Editing a nanobody against a Corynebacterium AAA+ ATPase

The target was an AAA+ superfamily ATPase from Corynebacterium, possibly a single domain of it. The site comprised largely hydrophobic strands, a helical segment and the chain's C-terminal tail.

Target sequence: MFHLRTQNGDHEVDLVVEGQRGALVGIEVKLSGAIDDRDVRHLHWFKGQMKGKVTDLAVLSSGRHAYRRSDGIAVIPLALLGL

Starting nanobody (VHH) sequence: QVQLQESGGGLVAAGGSLRLSCAASGNGFFVVAMGWYRQAPGKERELVASIRLDGITKYADSVKGRFTISRDNAKNTVYLAMASLKPEDTAVYYCAARVLRYSPSAPFGLRPILYWGQGTQVTVSS

The two are predicted to dock like this:
């Protein structure tokens, strides 16, 4: 697992979880209940940069429902992950 | 692959203070919540305090106003500041962390898993 940030551009992915054989999952944290295209633009950039290695993308949100967006990005509520 | 390292327990007089720390380390995970449970002899383990990645906290009613949970996400570390301690706070305090780990069979490529520390004793003398 590692963090990816670009300081010389406007791109940042909050966390990258690495699986076996270099598989990557990009994760963004958004403190909003509704997730729109602006909220996920960095994840789309990340997938483009890592062609072939990214197996999934996810947003952790303040909403209440888990779902997949039309672009395939998972939305996972933080409320489901608390103690 | 996730290890929780607790520190800060010990013996303290009633009315005193302690600060517990717990750091999560390892590979292949992302911490989404951390917290503290406690268990006194002959009692069930109970949630004392938790903090979610977005800052939402929960506290047991018995510690509200006396205990404060906080986190340092850069270090994957959670703290419990314990003030105005009472003999009834005597217990083993366990760190807990819910993490996301890569799992290719999971619906989103990530599986939530709950990890526990080994516990640290807090003893409050009257």
């Amino acid at each position: 697992m590692f963090h990816l940030r670009t300081q010389n551009g406007d791109h940042e992915v909050d966390l990258v979880v690495e699986g076996q054989r270099g598989a990557l999952v990009g994760i963004e944290v958004k403190l909003s209940g509704a997730i729109d295209d602006r909220d996920v633009r960095h994840l789309h950039w990340f997938k483009g940069q890592m062609k072939g290695k990214v197996t999934d993308l996810a947003v952790l949100s303040s909403g209440r429902h888990a779902y997949r967006r039309s672009d395939g990005i998972a939305v996972i509520p933080l409320a489901l992950l608390g103690l | 692959q996730v290890q929780l390292q607790e520190s800060g327990g010990g013996l303290v007089a009633a009315g005193g203070s302690l600060r517990l720390s717990c750091a999560a380390s390892g590979n292949g995970f992302f911490v989404v919540a951390m917290g503290w449970y406690r268990q006194a002899p002959g009692k069930e383990r109970e949630l004392v305090a938790s903090i979610r990645l977005d800052g939402i906290t929960k506290y047991a009613d018995s510690v509200k106003g006396r205990f404060t949970i906080s986190r340092d996400n850069a270090k994957n570390t959670v703290y419990l500041a314990m003030a105005s301690l009472k003999p009834e706070d005597t217990a083993v305090y366990y760190c807990a962390a819910r993490v996301l780990r890569y799992s290719p069979s999971a619906p989103f490529g990530l599986r939530p898993i709950l990890y526990w520390g080994q516990g640290t004793q807090v003893t409050v003398s009257s």

All structures and binding outcomes were computed, and none were measured. Numbering is sequential along each chain, with no antibody scheme. Each candidate was made by editing the template, the best binder so far.

Candidate 1. F30->Y/Y102->T/P107->L changed CDR1 and CDR3. Binder F30 had rested on target L15, I27 and L60, Y102 had touched G19, A23 and V25, and the P107 backbone had hydrogen-bonded to R68. Carrying these edits, the binder was predicted to be weaker than the template. Y30 exchanged target I27 for M1, T102 exchanged A23 for V17, and L107 kept the bond. A hydroxyl may have suited the hydrophobic patch at position 30 poorly, but no edit was isolated.

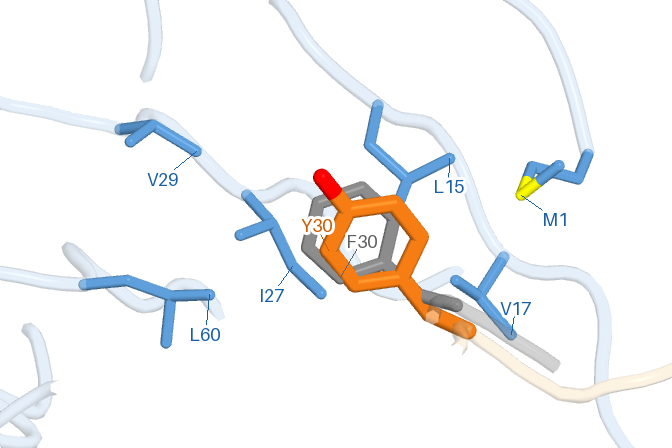
F30->Y near target M1, L15, I27 and L60, with the old side chain gray, the new one orange and target residues blue. In every panel, a dashed line is a polar contact in that particular model; the text counts only contacts that most of the models share.

Candidate 2. G35->P replaced a CDR1 glycine that grazed target L83. Once it was made, the binder was expected to grip far more loosely than the template. No reliable pose emerged. Proline restricts the backbone and lacks an amide hydrogen, so it may have distorted the nanobody locally.

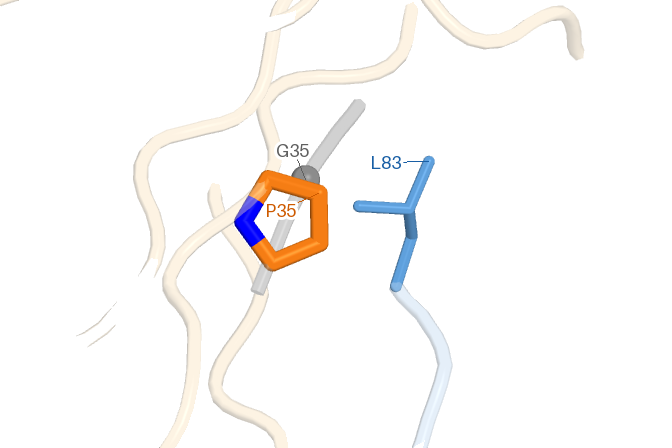
G35->P beside target L83.

Candidate 3. In A33->N/G109->L/L110->F, binder A33 had contacted target G82, G109 had brushed V25 and D56, and L110 had covered V25 and I27. The predicted effect on binding was strongly detrimental. N33 hydrogen-bonded to the target L81 backbone, L109 found no steady partner, and F110 left I27 for D56, A58 and I76. Binder R52, K58 and R98 lost contacts with the tail, suggesting that added bulk had shifted the fit.

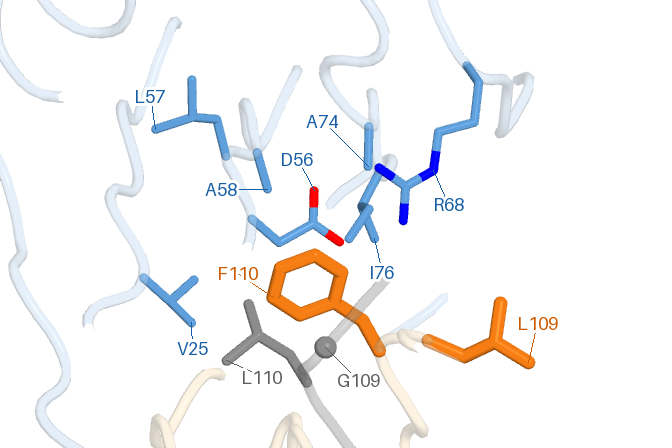
G109->L/L110->F near target V25, D56, A58 and I76.

Candidate 4. P112->Y replaced a CDR3 proline lying against target L81. Taken alone, this variant was predicted to bind far less tightly than the template. It could not be placed confidently. The compact proline may have shaped CDR3 in a way that tyrosine could not.

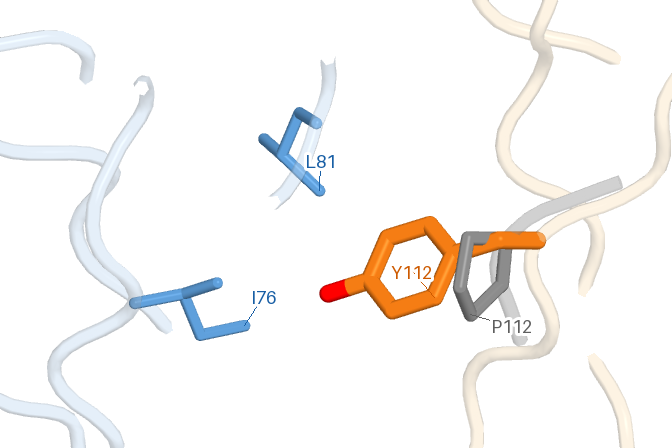
P112->Y near target I76 and L81.

Candidate 5. Y102->S removed the CDR3 ring that met target G19, A23 and V25. Carrying it, the binder was predicted to be about as strong as the template, which was retained. S102 touched target E18 instead, so the ring's contacts appeared dispensable.

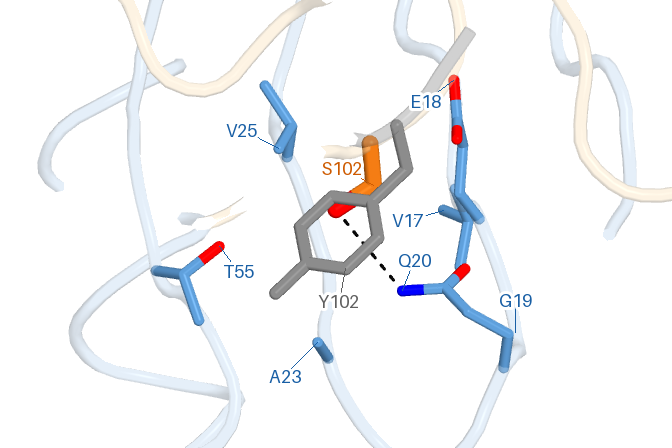
Y102->S near target E18, G19, A23 and V25.

Candidate 6. V32->S/G35->N/Y102->W altered binder V32 on target L81, G35 near L83, and Y102 on G19, A23 and V25. Once these edits were made, the modelled grip was far looser than the template's. The pose was too uncertain to assign contacts. Polar groups facing the tail leucines were a plausible cause, although the tryptophan could also have contributed.

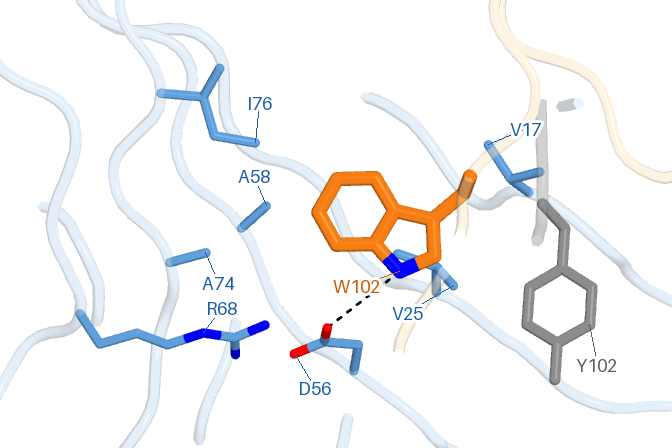
Y102->W near target V17, V25, D56 and R68.

Candidate 7. V32->I enlarged the CDR1 side chain touching target L81. The computed effect on binding was detrimental. I32 also reached target L78, but binder R98 lost its hydrogen bond to the G82 backbone and its contact with L83. The extra carbon may have nudged the tail away.

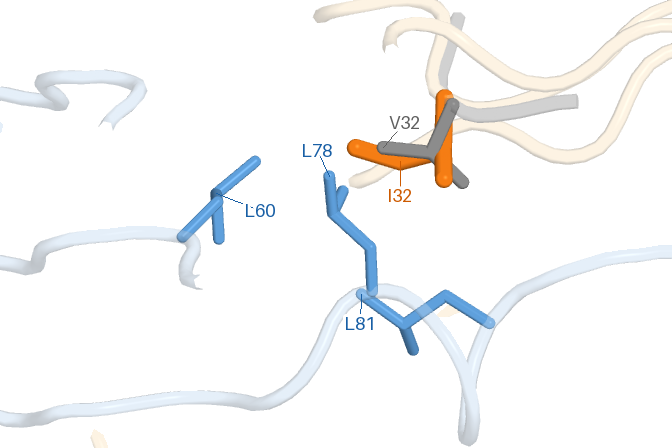
V32->I near target L60, L78 and L81.

Candidate 8. F30->V shrank the CDR1 residue on target L15, I27 and L60. On its own, it was predicted to give tighter binding than the template, and it was carried forward. V30 settled on target L15 and V17, and binder G28 formed a backbone-to-backbone hydrogen bond with target E18. Binder A33 reached L83 and D54 bonded to S62, although Y102 lost V25 and F108 lost A66. The smaller, strand-favoring valine probably let CDR1 lie along the target strand.

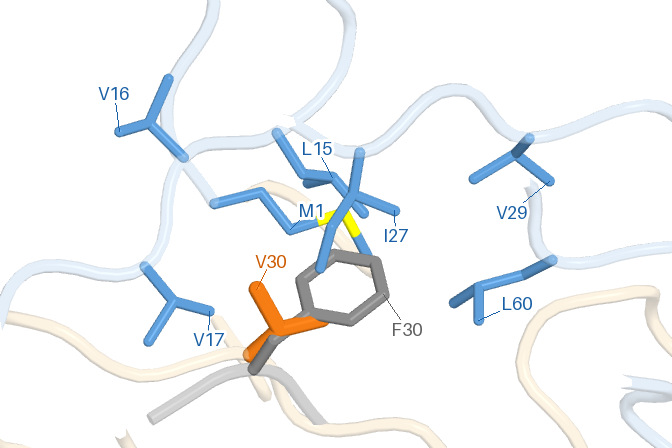
F30->V near target L15, V17, I27 and L60.

Candidate 9. V32->L lengthened the binder side chain on target L81. Carrying it, the binder was predicted to be much weaker than the template. L32 still touched L81, but binder R52, D54 and K58 lost interactions with target G82, S62 and L83, respectively. As with isoleucine, extra volume here seemed to disturb neighboring contacts.

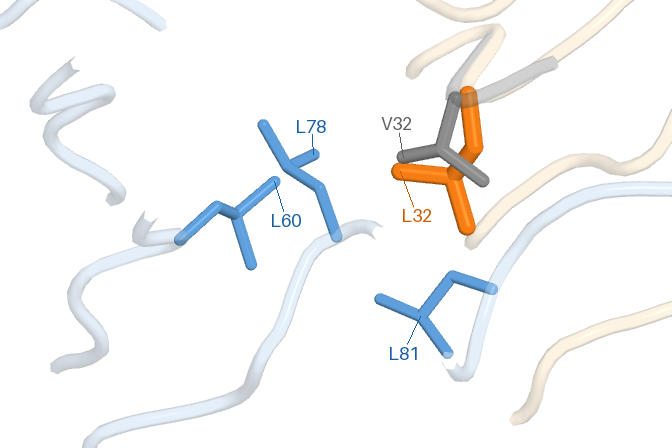
V32->L near target L60, L78 and L81.

Candidate 10. S50->V/L53->V/F108->Y changed CDR2 residues touching target L83 and L78, respectively, and a CDR3 ring against R68, A74 and I76. With these edits made, the binder was expected to grip more loosely than the template. V50 and Y108 kept their partners, while V53 moved from target L78 to V29. Despite new contacts elsewhere, binder G28 lost its bond to E18 and R52 left A79 and G82, which may explain the decline.

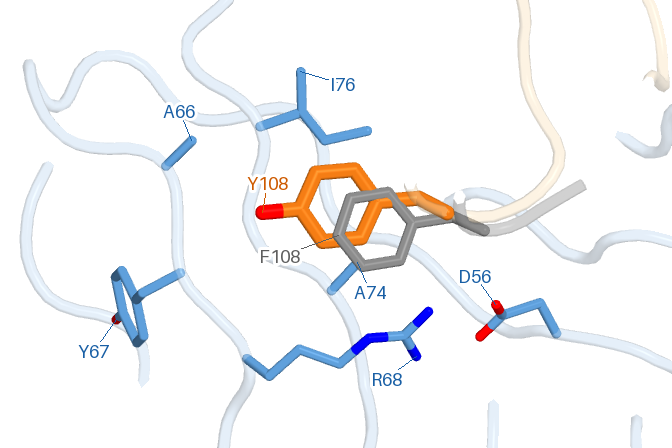
F108->Y near target R68, A74 and I76.

Candidate 11. F108->N replaced the binder ring on target R68, A74 and I76 with a small amide. The predicted effect on binding was about neutral, and the template stayed. N108 only skimmed that patch and target D56, and binder G28 lost its bond to E18. Gains may have compensated: binder V32 met L78, Y102 met V25, and the P107 backbone bonded to R68.

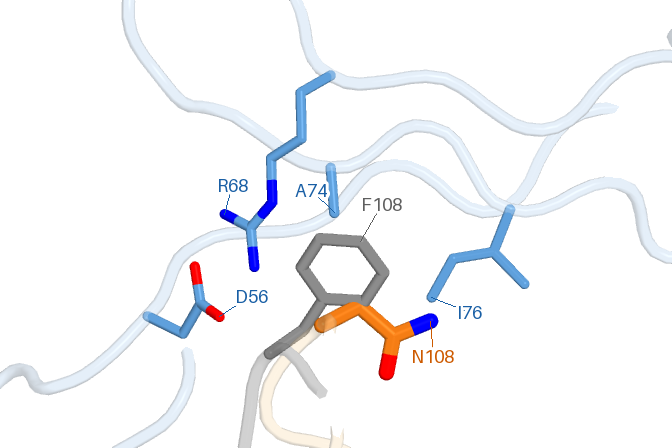
F108->N near target D56, R68, A74 and I76.

Candidate 12. In G28->N/L53->D/K58->G, binder G28 and K58 had bonded to the backbones of target E18 and L83, and L53 had touched L78. This variant was predicted to bind far less tightly than the template. No dependable pose resulted. A charge facing hydrophobic L78 was probably costly, but its effect could not be separated from the other edits.

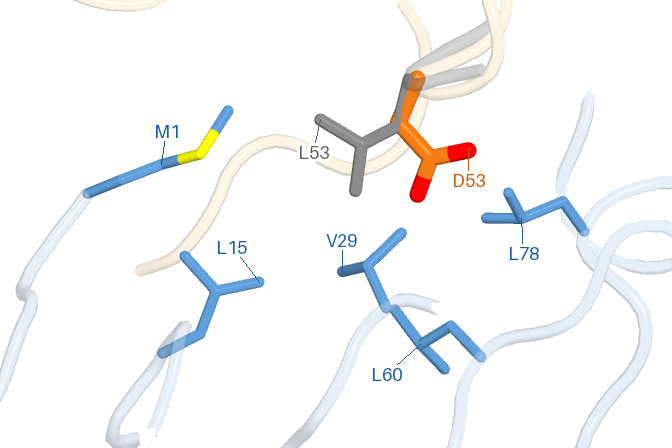
L53->D, with the variant laid onto the template's pose, near target L15, V29 and L78.

Candidate 13. S50->P/L53->Y/F108->N changed binder S50 on target L83, L53 on L78, and F108 on R68, A74 and I76. Carrying these edits, the binder was predicted to be stronger than the template, and all were kept. P50 stayed on target L83, Y53 spanned L15, V29 and L78, and N108 hydrogen-bonded to D56. Binder K58 lost its bond to L83, which thus appeared inessential. Since F108->N alone had been neutral, the gain probably involved the CDR2 edits, perhaps through tyrosine's wider reach, though neither was isolated.

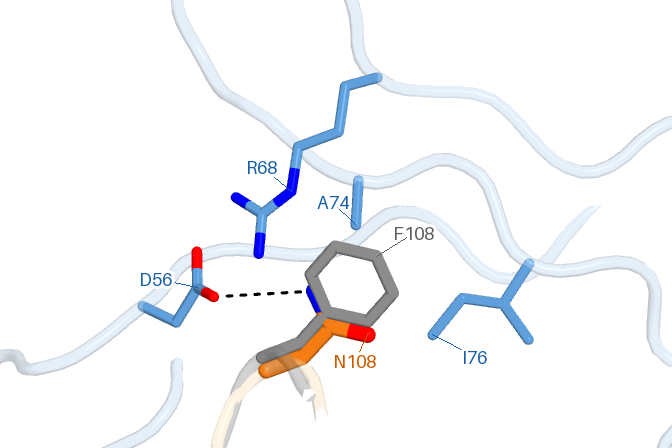
F108->N beside target D56, R68, A74 and I76.

Candidate 14. R52->V shortened the CDR2 residue lying against helical target residues L78 and A79. Once it was made, the modelled grip was far looser than the template's. The binder had no convincing placement. Valine probably lacked the reach to cover the helix as arginine had.

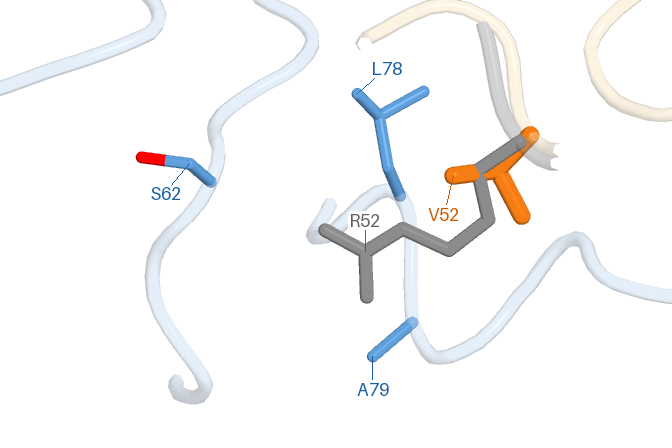
R52->V, with the variant laid onto the template's pose, near target S62, L78 and A79.

Candidate 15. V30->L extended the binder residue on target L15 and V17. The computed effect on binding was strongly detrimental. L30 moved to target I27, binder Y53 left L15, and the hydrogen bonds from G28 to E18 and N108 to D56 disappeared. Like phenylalanine, leucine may have been too long for CDR1 to pair with the strand.

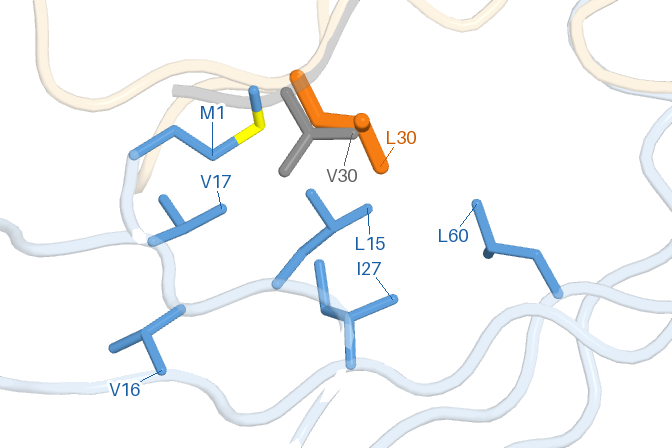
V30->L near target L15, V17 and I27.

Candidate 16. N108->A removed the CDR3 amide that hydrogen-bonded to target D56. Taken alone, this variant was predicted to bind more tightly than the template, and it was adopted. A108 touched D56 without the bond, and binder R52 lost target A79. These contacts did not explain the gain, though alanine may have avoided the cost of stripping water from an amide.

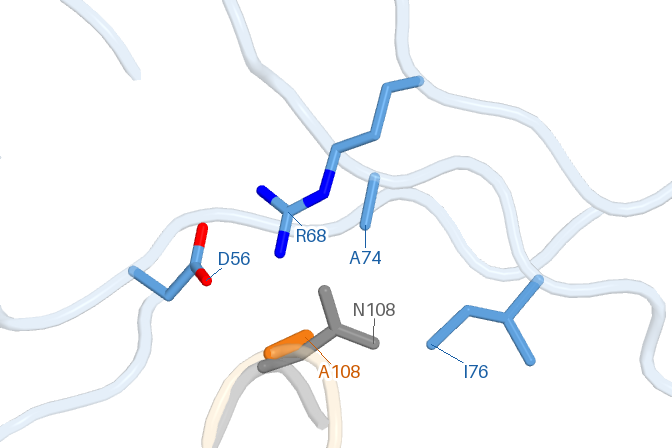
N108->A near target D56, R68, A74 and I76.

Candidate 16 was the best overall. It carried F30->V/S50->P/L53->Y/F108->A, had a confidently modelled interface, and was predicted to bind far better than the starting nanobody.

Final sequence: QVQLQESGGGLVAAGGSLRLSCAASGNGFVVVAMGWYRQAPGKERELVAPIRYDGITKYADSVKGRFTISRDNAKNTVYLAMASLKPEDTAVYYCAARVLRYSPSAPAGLRPILYWGQGTQVTVSS

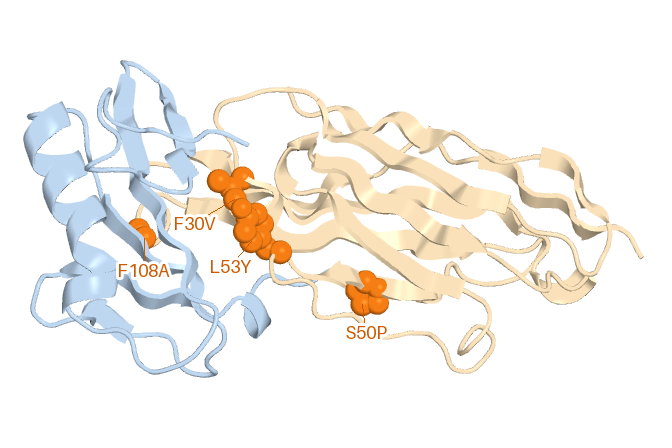
The final complex, with the target pale blue, the binder pale orange and side chains differing from the start as orange spheres.

The predictions favored closely fitted hydrophobic side chains, supported by hydrogen bonds to the target backbone. On the strands, this meant a short, branched valine at binder position 30 against target L15 and V17, with binder G28 paired to E18 and L110 covering V17, V25 and I27. Around target L78, they favored a long arginine at binder position 52 and an aromatic Y53, introduced together with P50. The target tail, L81 to L83, was held by compact binder residues V32, A33, P50 and P112, alongside L100 and the bond from R98 to the G82 backbone. Binder position 102 tolerated serine, and alanine was preferred to asparagine at 108. The predictions disfavored larger side chains at binder positions 30, 32 and 112, proline at 35 and valine at 52, and a new contact was seldom worth the loss of several existing ones.